Our target is a bacterial acetyltransferase of the GNAT family.

Target sequence: MSTLAPVRLRIVPVSFREATAFIAAHHRHYRPPRGMKFAIGIEHAGHLVGVATAGRPVARLLDDDSTVEVTRTCTLGHHGANSKLYGACWRAARAMGYDRMVTYTQHGETGASLRAAGLVAVTDLRPRSGWSTPGRPRQDRGVDRIARVRWEIRAGDAAAAV

Starting minibinder: QSPAVVLAQAILQKWRDMKKTNLELLKMSEEEQFKLFRKFAKELAAEGGEDAEKLAEIANMDDKEFRKVAKKGLKIYLAFVGDDIKEELAEAQ

Co-folded model of the target and the binder:
């Protein structure tokens, strides 16, 4: 609590190494991304309280040179930190020339911070069935094990123009 | 990472360290801004961090090439801090 002005969340620089170290320290089972186009941090009261990384879309059909994916976000729970990171990522992606940003939530996550940043849910990605014949499950390919929702924001949406 | 992104990150670090507002940055002339941004790249390159080689390359660009990188780097920087600018404008009223 500041008597002159509130201490605000501030967008701050992070290197790729710093971003991956933060994610590793605060998500025990999270694997860092292999690469990124950019990363940003968010700070409160002089302390790093979150990071986001953005890179090429993992889904090959989305990898069209005009789309970026927020591949990881990790915050310590400060109100508004996630939505501020997503907003900063999108504005930066637009300044770099991208026309679409995508990211994913796990089944059961509300996506409130994504909605606050102007993203919309566009695809419900169910886990793939393991059955190719009755009684014999298909081998899981890893990325299909957990239901996910794809979210996106595109250039030209009225909310994106602000 | 492109040179413009590297420079935008350098601006984000060095301007914050100066404890100045984004409104103060926007009031500077383009010439003043670009001289400052080259200085930021030089200083961070000398510190020897993760991006030191890229920052040294940026700092040593001729004026024509540097101005192209700095224009884009500033655009990316302002995009990163867009919410901070809104908050600064609200506080100034």
């Amino acid at each position: 609590m500041s008597t002159l002005a509130p201490v605000r969340l501030r967008i701050v620089p992070v290197s790729f190494r710093e971003a991956t170290a933060f994610i590793a320290a605060h998500h025990r089972h999270y694997r860092p991304p292999r690469g990124m186009k950019f990363a940003i941090g968010i700070e409160h009261a002089g302390h790093l309280v979150g990071v986001a990384t953005a890179g090429r879309p993992v889904a090959r059909l989305l990898d069209d040179d005009s789309t970026v994916e927020v591949t990881r976000t990790c915050t310590l729970g400060h109100h508004g930190a996630n939505s501020k990171l997503y907003g900063a990522c999108w504005r930066a992606a637009r300044a770099m020339g991208y026309d679409r940003m995508v990211t994913y939530t796990q089944h059961g996550e509300t996506g409130a911070s994504l909605r606050a940043a102007g993203l919309v849910a566009v695809t419900d990605l169910r886990p793939r069935s393991g059955w190719s014949t009755p009684g014999r499950p298909r081998q899981d390919r890893g990325v299909d094990r957990i239901a996910r929702v794809r979210w996106e924001i595109r250039a030209g949406d009225a909310a994106a123009a602000v | 990472q492109s040179p413009a992104v590297v420079l935008a990150q350098a601006i984000l670090q060095k301007w914050r360290d100066m404890k100045k507002t984004n409104l103060e940055l926007l009031k500077m002339s383009e010439e003043e801004q670009f001289k400052l941004f080259r200085k930021f790249a030089k200083e961070l390159a000398a510190e020897g961090g993760e991006d030191a080689e890229k920052l040294a390359e940026i700092a040593n660009m001729d004026d024509k090439e540097f101005r192209k990188v700095a224009k884009k780097g500033l655009k990316i920087y302002l995009a990163f801090v867009g919410d901070d600018i809104k908050e600064e404008l609200a506080e100034a009223q």

Nothing here has been measured: every structure and every effect on binding is a model's prediction.

We begin with Gln1 to Tyr, at the binder's tip, where the glutamine only grazes the target's Met36, Lys37 and Phe38. With this mutation in place, predicted binding falls. The tyrosine rests against all three and hydrogen-bonds to the backbone of target Ala39, so its own contacts don't explain the loss. One possible cost is that binder Arg16 now lies close to another positive charge, target Arg10.

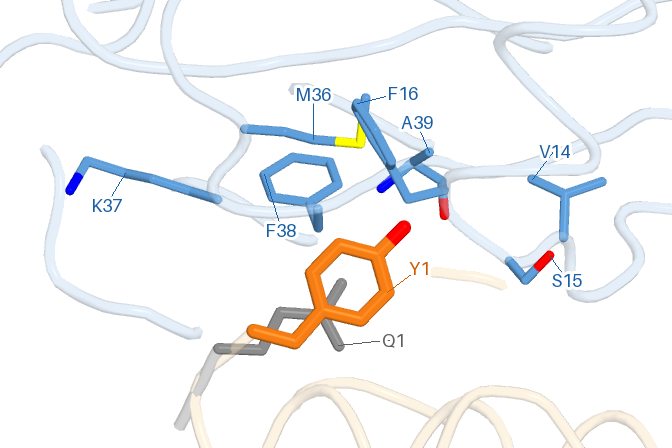
Binder Gln1 to Tyr near target Met36, Lys37, Phe38 and Ala39, with the old side chain gray, the new one orange and the target's residues blue. The close-ups each come from a single predicted structure, whose polar contacts are dashed; a bond that most other predictions lack is treated as absent in the text.

Still working from the starting design, we take two mutations in the binder's fifth helix, Ile76 to Met and Asp83 to Asn. The isoleucine sits against target Ala95 and Met96, and the aspartate forms a salt bridge with target Arg91. Predicted affinity is greatly diminished versus the running best. The methionine keeps the same neighbors, but the salt bridge goes, and binder Phe80 loses contact with target Phe38. Both polar and nonpolar contacts suffer, and this candidate alone cannot apportion the blame.

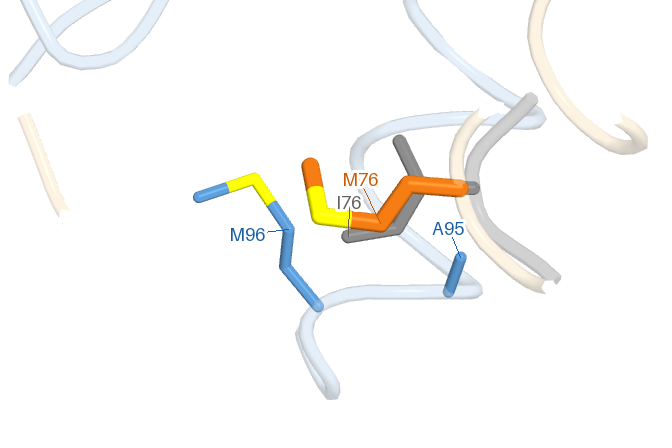
Binder Ile76 to Met beside target Ala95 and Met96.

Now consider Glu50 to Met, in a binder loop. The glutamate hydrogen-bonds to target Ser15 and lies against Arg17. The prediction is a large loss of affinity. Methionine loses the hydrogen bond and merely brushes Arg17. This patch probably prefers a good hydrogen-bond acceptor, especially a negative one so near an arginine.

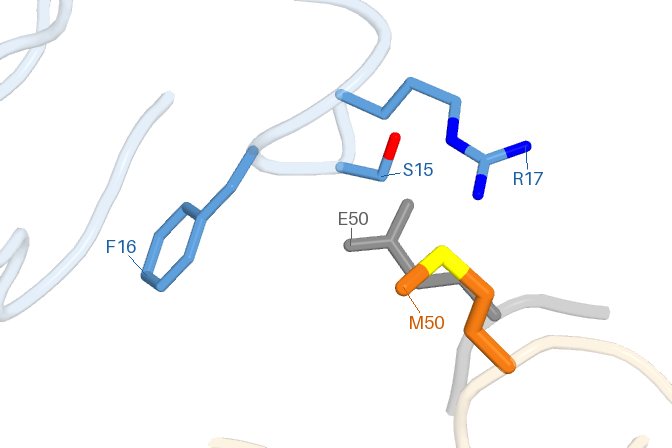
Binder Glu50 to Met near target Ser15, Phe16 and Arg17.

The next candidate combines Ala79 to Asp with Phe80 to Ile in the fifth helix. Both original residues hydrogen-bond through their backbones to target Arg91. The alanine also leans on that arginine, while the phenylalanine nestles among target Phe38, Ile40 and Ala92. This variant shows sharply reduced binding in the model, which cannot place it on the target with confidence. We have no new contacts to read, though a charge in close quarters or a smaller side chain in the hydrophobic pocket could be responsible.

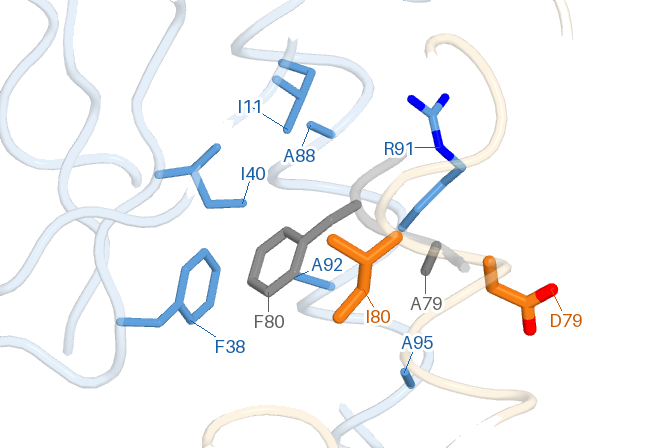
Binder Ala79 to Asp and Phe80 to Ile, with target Phe38, Ile40, Arg91 and Ala92.

One turn along that helix, we try Asp84 to Gly. The aspartate makes only glancing contact with target Leu9, Arg10 and Ile11. With glycine here, computed binding falls steeply. The new residue has no lasting contact with the target, and binder Glu87 loses its salt bridge to target Arg8. Glycine may loosen the helix, and it also removes a negative charge from beside a positive surface.

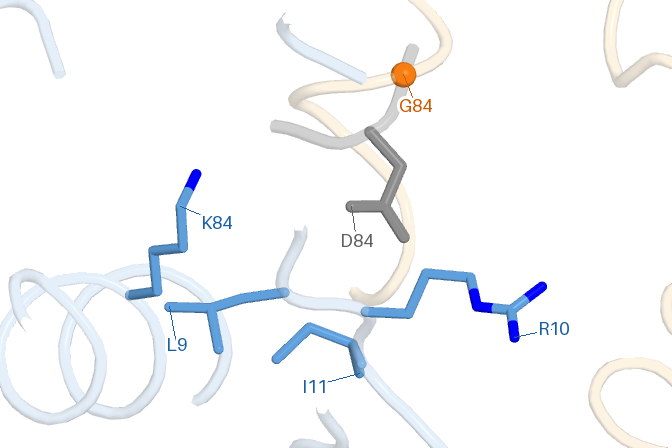
Binder Asp84 to Gly beside target Leu9, Arg10, Ile11 and Lys84.

Here is Asp83 to Asn on its own, at the residue that pairs with target Arg91. Predicted affinity drops below the running best. The asparagine only skims target Lys84 and Arg91, although binder Asp84 gains a hydrogen bond to the backbone of target Ile11. Asparagine probably suffers because it gives up the charge without offering any packing in return. The loss is smaller than for the earlier pair, suggesting that Met76 adds a cost there.

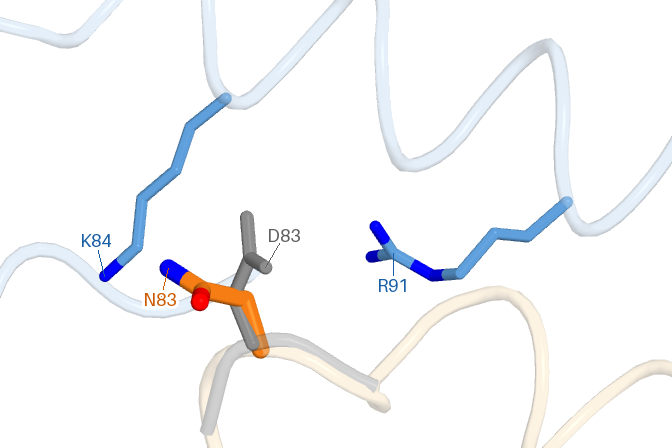
Binder Asp83 to Asn near target Lys84 and Arg91.

We move to Glu87 to Ser, further down the same helix. The glutamate lies along target Arg8 and forms salt bridges with it and with target Lys84. The computed outcome is a loss of affinity. Serine hardly reaches Arg8, and presumably lacks both the length and the charge to span these basic residues.

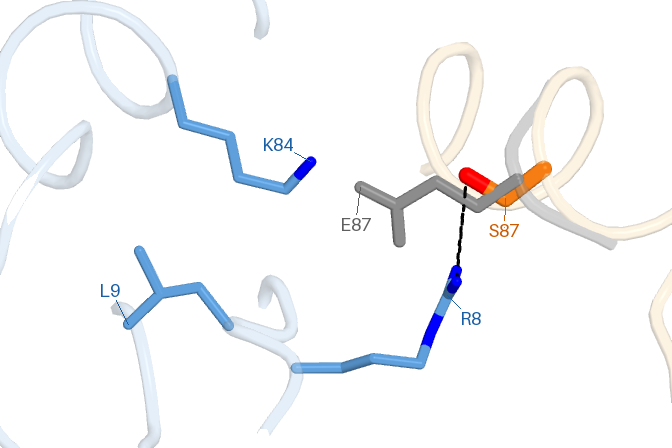
Binder Glu87 to Ser near target Arg8, Leu9 and Lys84.

Now we pair Lys75 to Val with Asp84 to Met, both in the fifth helix. The lysine rests on target Ala95, and the aspartate, as we saw, skirts the target from Leu9 to Ile11. The variant is predicted to bind far more weakly, and no reliable pose emerges. Valine suits helices less well than lysine, and methionine removes an acid near target Arg10, but we cannot separate those effects.

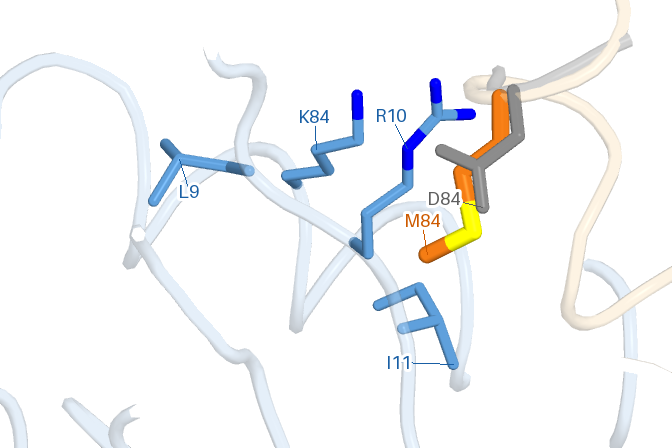
Binder Asp84 to Met, laid onto the earlier design's pose, near target Leu9, Arg10, Ile11 and Lys84.

Our next candidate has Gln13 to Lys in the first helix and Gly82 to Ala in the fifth. The glutamine lies against target Pro13, and the glycine scarcely meets target Arg91. With both in place, predicted binding rises, and this becomes the running best. The lysine keeps the proline contact and the alanine now presses on Arg91, although binder Phe80 loses its backbone hydrogen bond to that residue. Alanine may steady the helix while filling a small gap, but the credit belongs to the pair.

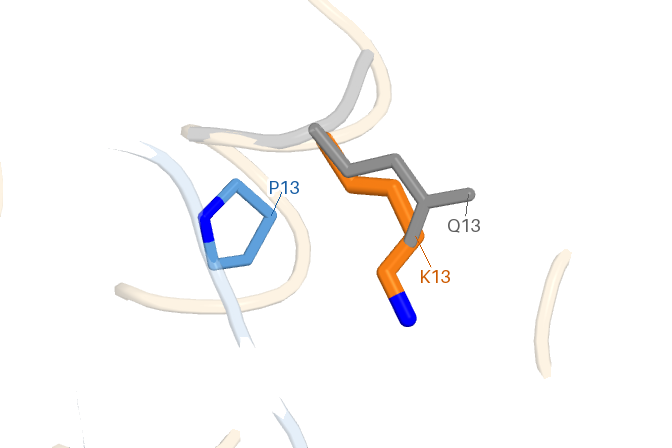
Binder Gln13 to Lys beside target Pro13.

On that new background come Glu50 to Arg and Ile76 to Arg. The glutamate now hydrogen-bonds to target Ser15 and the backbone of Arg17, and lies against the latter. The isoleucine covers target Ala95 and Met96. Modelled affinity is far below the running best, and the binder's position becomes uncertain. Either mutation could do this: one brings a positive charge toward an arginine, and the other puts one on a nonpolar patch.

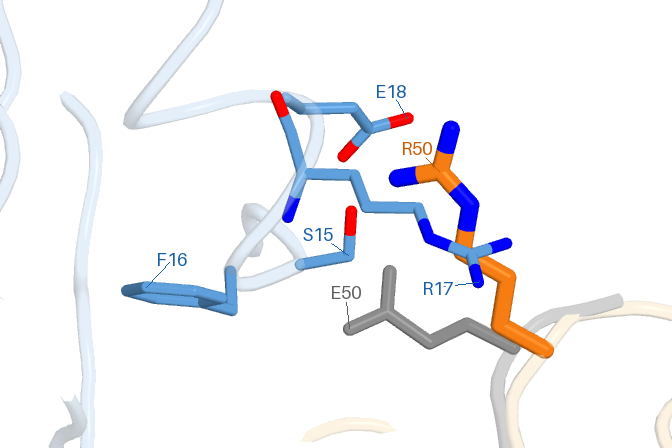
Binder Glu50 to Arg, laid onto the earlier design's pose, near target Ser15, Phe16, Arg17 and Glu18.

Next we take Ala79 to His with Asp84 to Glu. The alanine contacts target Arg91 through both packing and a backbone hydrogen bond, and in the running best the aspartate has a salt bridge to target Arg10. We get a large predicted loss of affinity. Yet those interactions all survive, and the histidine even reaches target Ala95, so the contacts leave this unexplained. Perhaps the helix sits too close here to accommodate larger side chains comfortably.

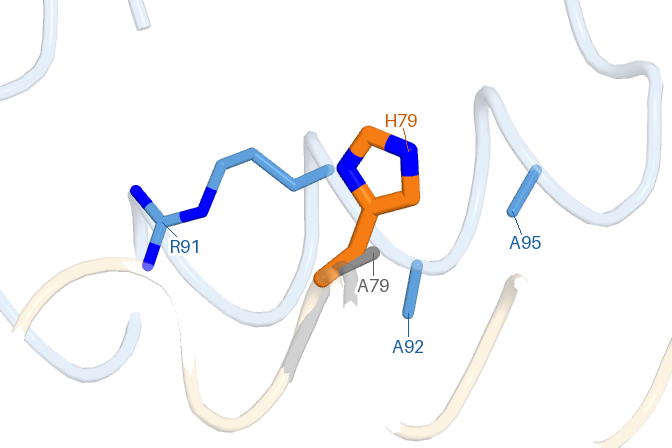
Binder Ala79 to His beside target Arg91, Ala92 and Ala95.

Back in the first helix, we try Arg16 to Leu. The arginine has a salt bridge with target Glu43, while also sitting close to target Arg10. This variant shows improved binding in the model and takes over as the running best. Leucine settles against target Arg10 and Val12, and the likely gain is nonpolar packing without charge repulsion.

The rest of the interface shifts too. Binder Phe80 regains its hydrogen bond to target Arg91, while binder Asp84 bonds to the backbone of target Ile11 and replaces Asp83 as a partner for target Lys84. Meanwhile, binder Gln9 leaves target Pro13, and binder Glu50 loses its bond to target Ser15.

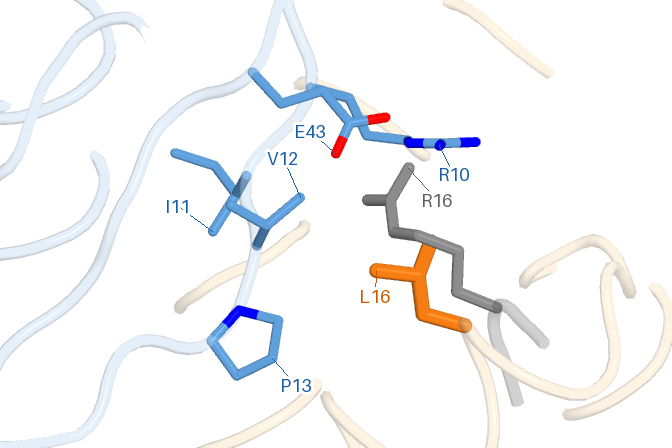
Binder Arg16 to Leu among target Arg10, Val12, Pro13 and Glu43.

We stay at this position for Leu16 to Asp, replacing the side chain that rests on target Arg10 and Val12. With aspartate in place, predicted binding falls. It does form a salt bridge with Arg10 and touches target Pro13, but it gives up Val12. Leucine outperforms both charges here, which suggests that covering the hydrophobic surface is worth more than an ion pair.

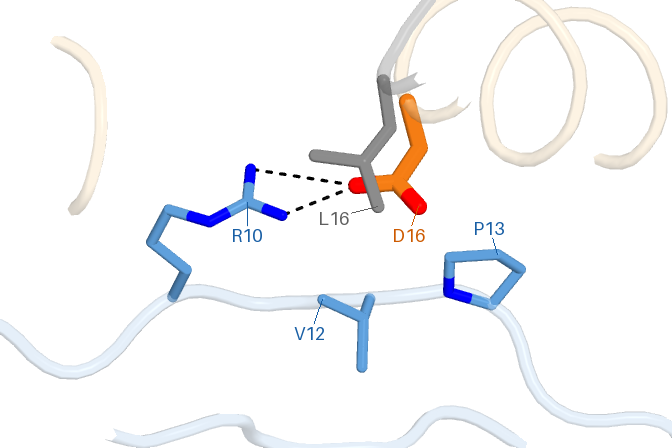
Binder Leu16 to Asp near target Arg10, Val12 and Pro13.

Keeping the leucine, we turn to Ala79 to Gly with Phe80 to Trp. The alanine leans on target Arg91, the phenylalanine fits among target Phe38, Ile40 and Ala92, and both backbones hydrogen-bond to Arg91. Predicted affinity improves over the running best, so we carry both mutations forward. Tryptophan keeps the pocket contacts and extends to target Ala88, while only the glycine retains the backbone bond. Binder Asp83 gains packing on target Lys84, and binder Lys75 leaves target Ala95. The larger ring plausibly fills the pocket better, perhaps with glycine making room, but neither mutation is tested alone.

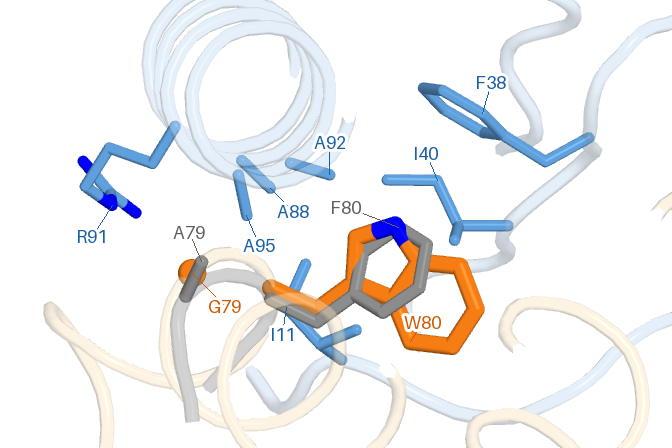
Binder Ala79 to Gly and Phe80 to Trp, with target Phe38, Ile40, Ala88, Arg91 and Ala92.

Now take Ile76 to Leu and Glu91 to His, both in the fifth helix. The isoleucine sits on target Ala95 and Met96, and the glutamate pairs with target Arg8. The predicted result is a loss of affinity. Leucine trades Ala95 for Ala92, and binder Lys72 slips off target Met96. Histidine only grazes Arg8, which also loses its salt bridge to binder Glu87. Binder Gln9 picks up contacts with target Pro13 and Val14, apparently too little to compensate. Weaker charge pairing is a plausible cause, though the altered packing may contribute.

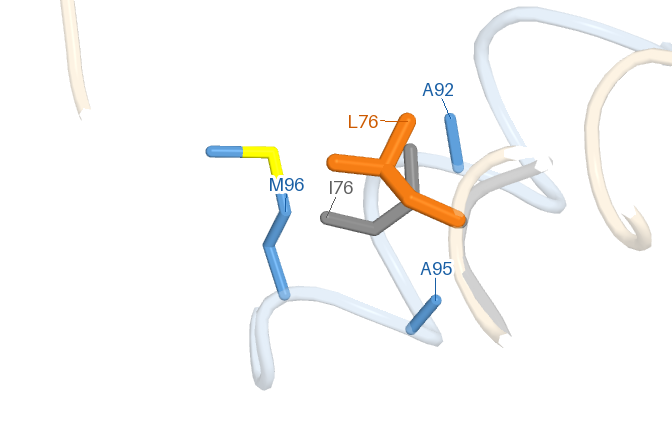
Binder Ile76 to Leu beside target Ala92, Ala95 and Met96.

Then we have Gln1 to Gly with Asp83 to Trp. In the running best, the glutamine touches target Phe16, and the aspartate lies against target Lys84 while pairing with Arg91. This variant shows essentially unchanged binding in the model, so the running best stays. Glycine just brushes target Lys37, tryptophan keeps the Lys84 packing without the salt bridge, and binder Glu50 gains a bond to the backbone of target Arg17. So that salt bridge seems dispensable here, perhaps because other contacts make up for it.

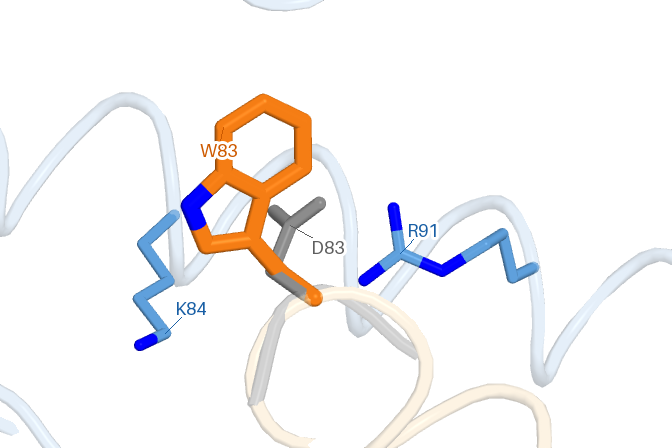
Binder Asp83 to Trp near target Lys84 and Arg91.

Our best design overall therefore carries Gln13 to Lys, Arg16 to Leu, Ala79 to Gly, Phe80 to Trp and Gly82 to Ala. It is predicted to bind far better than the starting design, and its interface is modelled with confidence.

Final sequence: QSPAVVLAQAILKKWLDMKKTNLELLKMSEEEQFKLFRKFAKELAAEGGEDAEKLAEIANMDDKEFRKVAKKGLKIYLGWVADDIKEELAEAQ

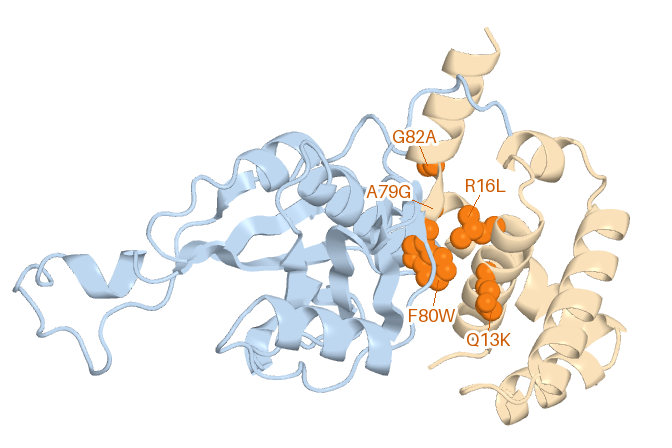
The final complex, with the target pale blue, the binder pale orange and the side chains that differ from the start as orange spheres.

So what does this target want? The predictions favor a hydrophobic center, with a large aromatic at binder position 80 against target Phe38, Ile40, Ala88 and Ala92. They favor small residues at binder 79 and 82 beside target Arg91, and isoleucine at 76 over target Ala95 and Met96, though this evidence comes from paired mutations. On the first helix, leucine at 16 suits target Val12, while binder Leu12 and Lys13 cover target Pro13.

Around that center, the predictions favor acids: binder Glu50 by target Ser15 and Arg17, binder Asp84 by target Arg10 and Lys84, and binder Glu87 and probably Glu91 facing target Arg8. Binder position 83 looks more negotiable, since asparagine costs predicted affinity but tryptophan is tolerated alongside Gly1.

The things to avoid, on these predictions, are stripping away the other acids, putting either charge at binder position 16, and probably enlarging 79 or shrinking 80. Be wary, too, of adding bulk at the binder's tip, where tyrosine makes new contacts and still lowers predicted binding.